Designing a nanobody against CyaY

CyaY from Psychromonas ingrahamii is a bacterial relative of frataxin involved in iron-sulfur cluster assembly. The site considered here spans several beta strands, their adjoining loops and a short helical turn.

Target sequence: MNDSEFIQLADQLYQKIEEKIEESGADVDYDQNGSLLTLEFENHTKLIINRQQPLHQVWLATLENGHHYDYNNGKWIDDRSGDEFLTFLSAAIFKQSKETVDFTE

Starting nanobody sequence: QVQLQESGGGLVQAGGSLRLSCTTSGRDLRFYIISWFRQAPGEEREFVGAIFWNDDRAYYADSVKGRFTISRDNAKNTFYLQMNSLKTEDTAVYYCAAAFLGIEIFNAEDYDYWGQGTQVTVSS

In silico complex, binder last:
Amino acid sequence: MNDSEFIQLADQLYQKIEEKIEESGADVDYDQNGSLLTLEFENHTKLIINRQQPLHQVWLATLENGHHYDYNNGKWIDDRSGDEFLTFLSAAIFKQSKETVDFTE
Amino acid sequence: QVQLQESGGGLVQAGGSLRLSCTTSGRDLRFYIISWFRQAPGEEREFVGAIFWNDDRAYYADSVKGRFTISRDNAKNTFYLQMNSLKTEDTAVYYCAAAFLGIEIFNAEDYDYWGQGTQVTVSS
Repeated sequence: MNDSEFIQLADQLYQKIEEKIEESGADVDYDQNGSLLTLEFENHTKLIINRQQPLHQVWLATLENGHHYDYNNGKWIDDRSGDEFLTFLSAAIFKQSKETVDFTE
Repeated sequence: QVQLQESGGGLVQAGGSLRLSCTTSGRDLRFYIISWFRQAPGEEREFVGAIFWNDDRAYYADSVKGRFTISRDNAKNTFYLQMNSLKTEDTAVYYCAAAFLGIEIFNAEDYDYWGQGTQVTVSS
């Protein structure tokens, strides 16, 4: 995977996250600034998503930990746990906000 | 504000070892990346390695991989650069730097906070 392909895949991921948040009607504010996508909740806690182009990774920071995802066979996969990014993100949003955002198709 | 102070630089013979320290203060570094850069005379700052705020995961430049190790001591608010098998080309001023997540970790221009630097000189 080259850098251009990585950026395209990461941008598609960000767009899907934003679209699903809007479709859900959840009270989740999002803000994208370059490589950074920040989700903010009514209780003022955040989830922080960013991309690391030289590593070809997407990173997620929760209140507890950082997670690093590689693109593998159409999915973003945690390089330590093996968890799928969107599944984990849905759970993290619920844990921090009690809002439900379903990223499945 | 984040304040960074490097120490531990000095003169060492090639093949030797040296440990640098970066003491941090000012604010909670949650969501921050702490990195080491170095700069030889007449050159731009070169990425050495980076460590994350929440674990011991670190990334290294190819030129130092296997020889340098970054670690931290949260009780002392200190990050370390252990340099082994030193070479004359490792001679430089070494800086620690910090930035909030959402930056390119290899790009010095993206870092907001810098220490004053500590000189490492490797003699043959």

All structures and effects on binding described here came from a computer model's view of the interface, and none was measured. Residues are numbered sequentially along each chain, without an antibody numbering scheme. Each design made replacements in the reference, meaning the best nanobody so far, and was compared with it.

The first design was F31->V/D55->Y, in CDR1 and CDR2. The starting nanobody had no reliable placement on CyaY, so the partners of both old residues were unknown. The pair was predicted to diminish binding. Placement remained uncertain, and neither replacement could be singled out.

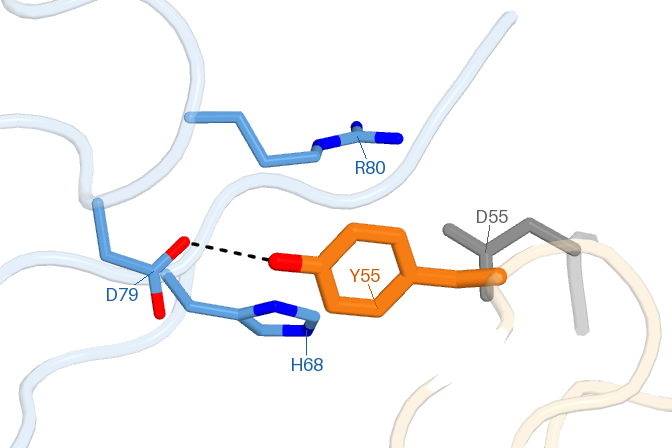
D55->Y near target H68, D79 and R80, with the old side chain gray, the new one orange and target residues blue. In every panel, a dashed line is a polar contact in that particular model; the description keeps to bonds found in a majority of the models.

Next, R30->Q/L101->M removed a charge in CDR1 and put a more flexible hydrophobic side chain in CDR3, again with no known contacts to go on. Predicted binding was about the same, and the nanobody still had no settled position.

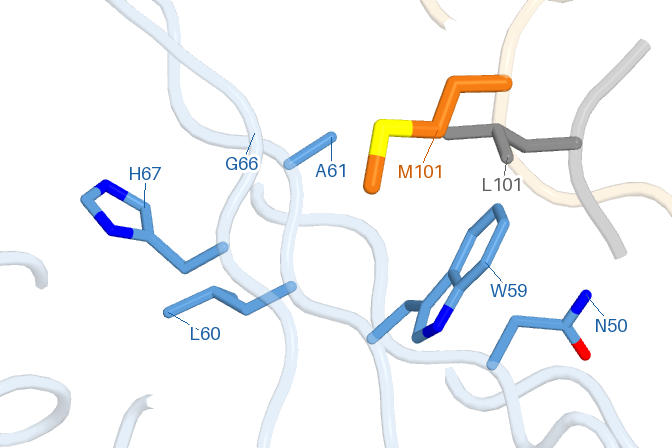
L101->M with target N50, W59, A61 and G66.

G102->R/F106->L changed two CDR3 residues whose partners were also unresolved. This design underperformed in silico. Replacing glycine restricts a loop's backbone and losing phenylalanine removes a broad packing surface, but no trustworthy complex showed whether either mattered.

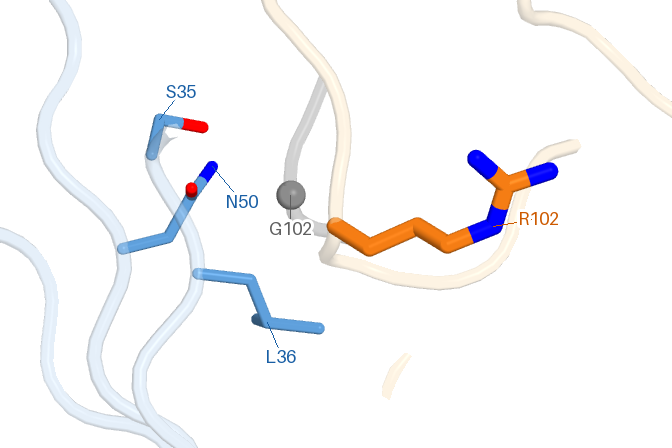
G102->R near target S35, L36 and N50.

D55->I, made alone, exchanged the CDR2 aspartate for a branched hydrophobic residue. It was expected to hurt binding, so the starting sequence remained the reference. There were no dependable contacts to explain why, though the position may prefer something polar.

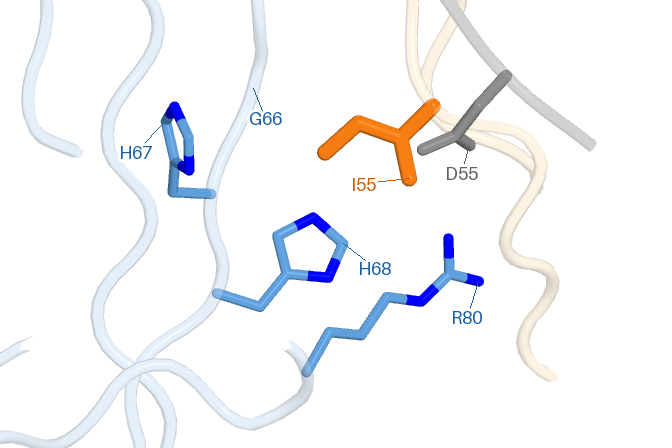
D55->I beside target G66, H67, H68 and R80.

Y59->I replaced a CDR2 tyrosine, its contacts likewise unknown, with a smaller aliphatic side chain. This was predicted to improve binding and became the reference. The nanobody now had a credible position, with its I59 against target W59. A compact nonpolar group plausibly suited that strand's tryptophan ring better than the longer, hydroxyl-tipped tyrosine.

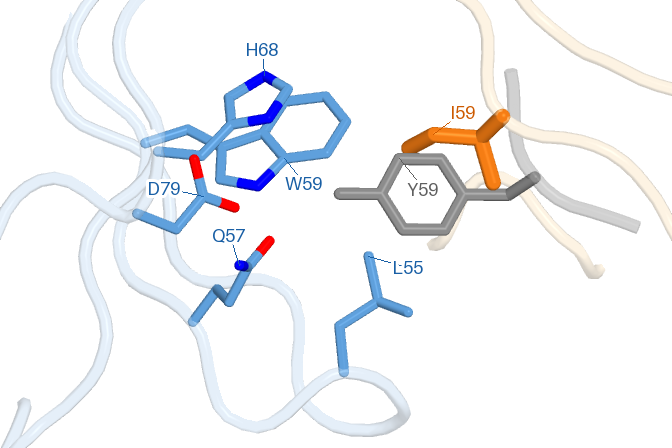
Y59->I among target L55, W59 and H68.

R57->E/I59->W reversed a CDR2 charge and enlarged the isoleucine lying on target W59. Binder R57 had formed a salt bridge with target D79 and a hydrogen bond to H68, while sitting close to the like-charged R80. The prediction was essentially unchanged, and neither replacement was kept. The new tryptophan reached target L55, W59 and H68, but E57 put a negative charge beside D79. Wider packing may have offset the lost salt bridge.

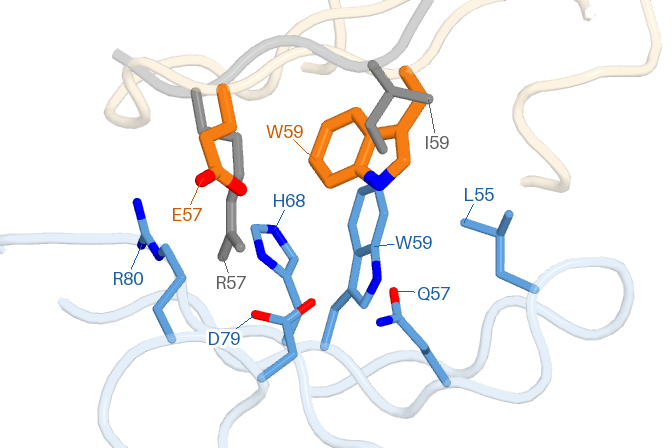
R57->E/I59->W with target L55, W59, H68, D79 and R80.

In CDR3, E104->D/F106->V shortened two side chains. E104 had only grazed target Q52, Q53 and P54, whereas F106 rested on P54 and L55 in the helical turn. The design was predicted to impair binding severely, and it could no longer be placed reliably. Losing the ring's hydrophobic contact seemed the likelier cause, although this pair alone could not establish that.

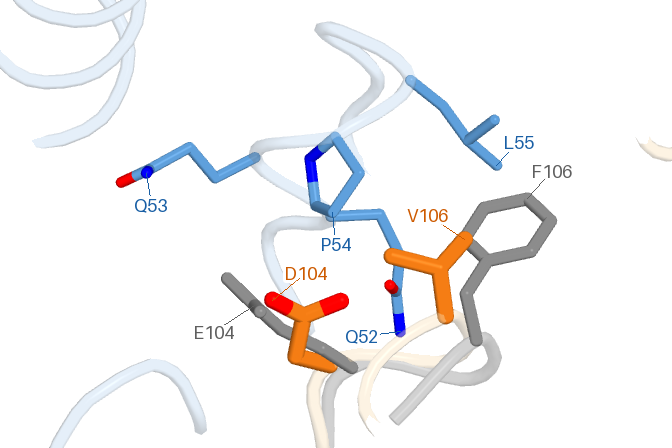
E104->D/F106->V near target Q52, Q53, P54 and L55.

D55->S put a small, neutral, polar residue where the aspartate had made a salt bridge with target R80. It performed on a par with the reference in silico and was set aside. Serine had no lasting partner, but contacts appeared elsewhere, including binder I33 against target W59. The salt bridge was apparently dispensable or compensated for.

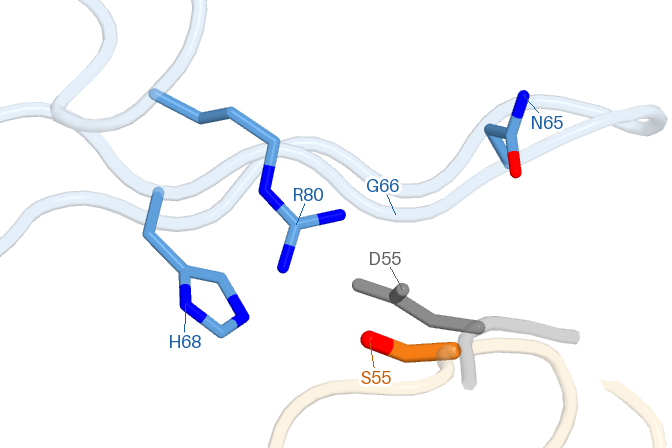
D55->S beside target N65, G66, H68 and R80.

E104->D was then made alone, shortening the glutamate that skimmed target Q52, Q53 and P54. Predicted binding hardly moved, and the reference stayed. The aspartate remained marginal to the interface, while contacts elsewhere were both gained and lost. This pointed to F106->V as the main source of the earlier pair's large drop.

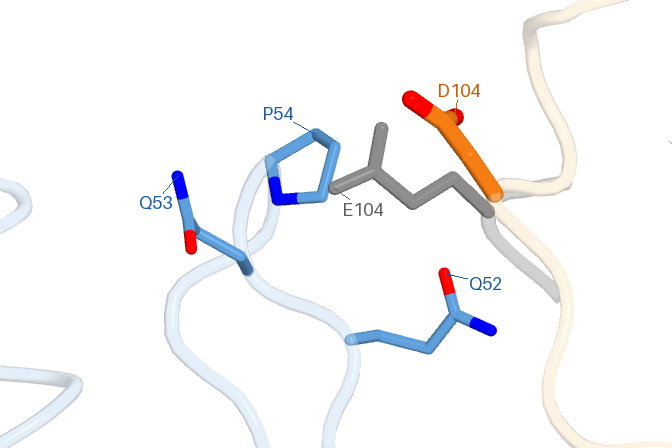
E104->D with target Q52, Q53 and P54.

F52->M/N54->V altered two CDR2 residues. F52 had lain against target W59, A61 and G66, and N54 had hydrogen-bonded to the backbone of target E64. The pair was predicted to boost binding greatly and was carried forward. M52 kept contact with target W59 and G66, while V54 settled against A61 and N65. Binder D55 also gained packing against target G66 and a hydrogen bond to H68. Flexible methionine and compact valine may have let CDR2 fit this patch more closely, but their contributions were not separated.

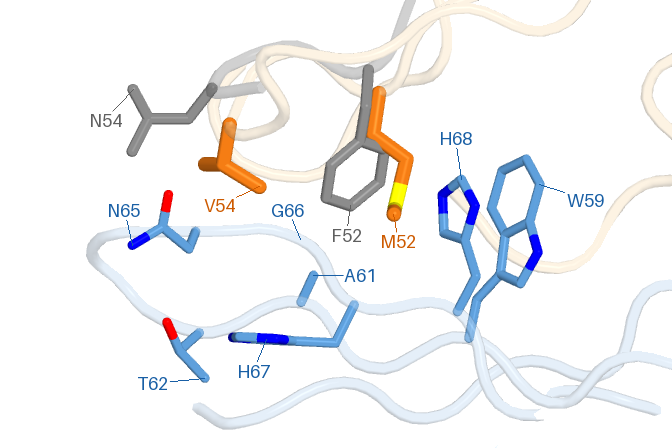
F52->M/N54->V near target W59, A61, N65 and G66.

E104->R reversed the charge of a CDR3 residue that now leaned on target P54. The effect was computed to be about neutral, and glutamate was retained. Arginine only brushed target Q52, and binder I105 lost its backbone hydrogen bond to that residue. Charge seemed to matter little here, probably because the position was peripheral.

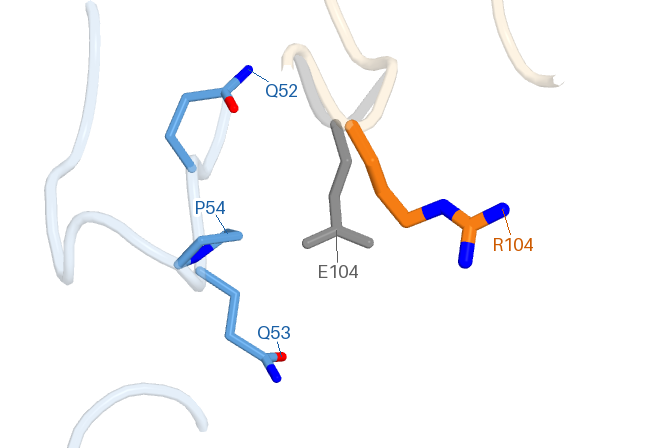
E104->R beside target Q52, Q53 and P54.

I59->Y/F106->L restored the original CDR2 tyrosine and removed a CDR3 ring. I59 had been touching target W59 and H68, and F106 target P54 and L55. The design underperformed in silico by a wide margin. Tyrosine reached only target L55, leucine held only P54, and binder V54 came away from target A61. The earlier gain from Y59->I suggested that tyrosine bore some of the blame, though reduced coverage of the helical turn could also have contributed.

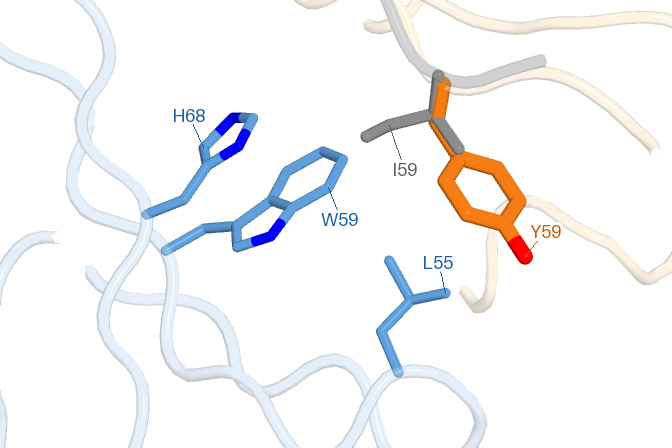
I59->Y with target L55, W59 and H68.

D55->S/E104->D combined two replacements previously tried singly. In the current reference, D55 touched target G66 and hydrogen-bonded to H68, while E104 touched target P54. Together they outperformed the reference in silico and replaced it. Both shorter residues kept their packing partners, the hydrogen bond disappeared, and binder I33 gained contact with target W59. That contact had also appeared in neutral designs, so it did not clearly explain the gain. Either the combination or the remodelled CDR2 may have made the difference.

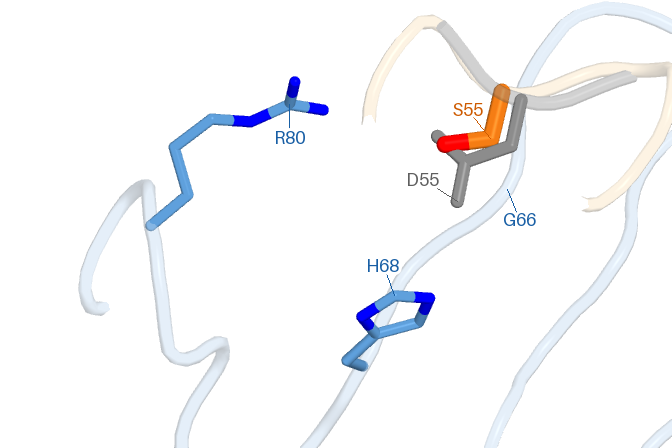
D55->S near target G66, H68 and R80.

V54->W introduced a much larger CDR2 side chain where valine sat against target A61 and N65. It was predicted to diminish binding sharply. Tryptophan actually touched more of the target loop, adding E64 and G66 and hydrogen bonds to the backbones of T62 and N65. However, binder I33 lost target W59, and binder I59 lost H68. The bulky ring probably shifted the nanobody into a less favorable fit, despite new CDR3 contacts.

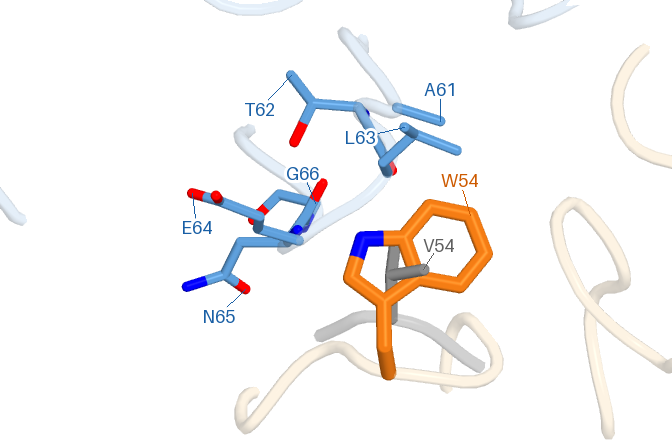
V54->W alongside target A61 through G66.

R30->M/F100->L changed CDR1 and CDR3. R30 had rested on target L63 and hydrogen-bonded to its backbone, and F100 had covered target I48. These replacements were expected to hurt binding and were dropped. Methionine kept the packing but could not donate the hydrogen bond, while leucine found no consistent partner. Either loss might have outweighed a new backbone hydrogen bond between binder D56 and target N65.

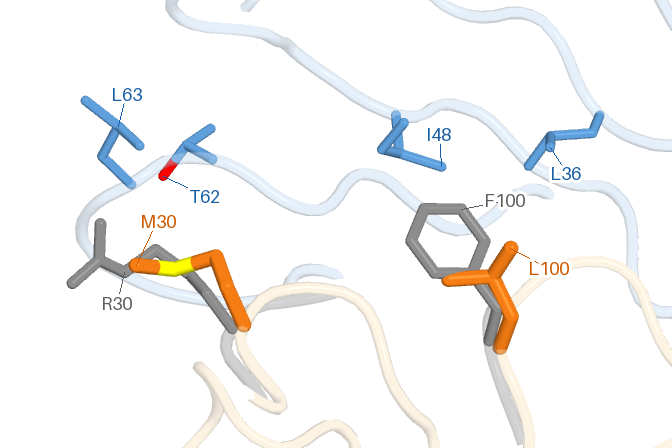
R30->M/F100->L with target L36, I48, T62 and L63.

The best design overall carried F52->M/N54->V/D55->S/Y59->I/E104->D. It far outperformed the start in silico, and its interface was modelled with confidence.

Its sequence: QVQLQESGGGLVQAGGSLRLSCTTSGRDLRFYIISWFRQAPGEEREFVGAIMWVSDRAIYADSVKGRFTISRDNAKNTFYLQMNSLKTEDTAVYYCAAAFLGIDIFNAEDYDYWGQGTQVTVSS

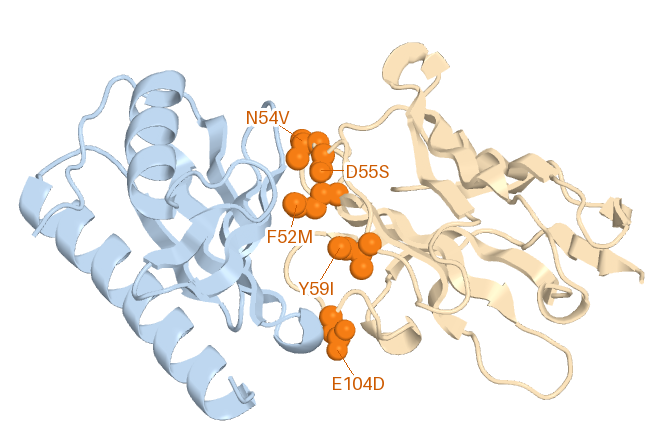
The whole final complex, with CyaY pale blue, the nanobody pale orange and side chains that differ from the start as orange spheres.

The predictions favored a binder that surrounded target W59 with medium-sized nonpolar side chains: I33, M52, I59 and I105. Beside these, compact V54 suited target A61 and N65. The binder's aromatic rings lay on neighboring patches, with F106 on target P54 and L55, and F31 and F100 on target I48. Polar contacts completed the interface. Binder D56 and R57 formed salt bridges with target R80 and D79 respectively, binder R30 reached the backbone of target L63, and the CDR3 backbone hydrogen-bonded to target S35 and Q52.

In the binder, position 104 tolerated either charge, and position 55 did best with a small polar residue. The predictions argued against tyrosine at 59, tryptophan at 54, large hydrophobic residues at 55 and shrinking F106. With less certainty, since they changed together, they also favored keeping R30 and F100.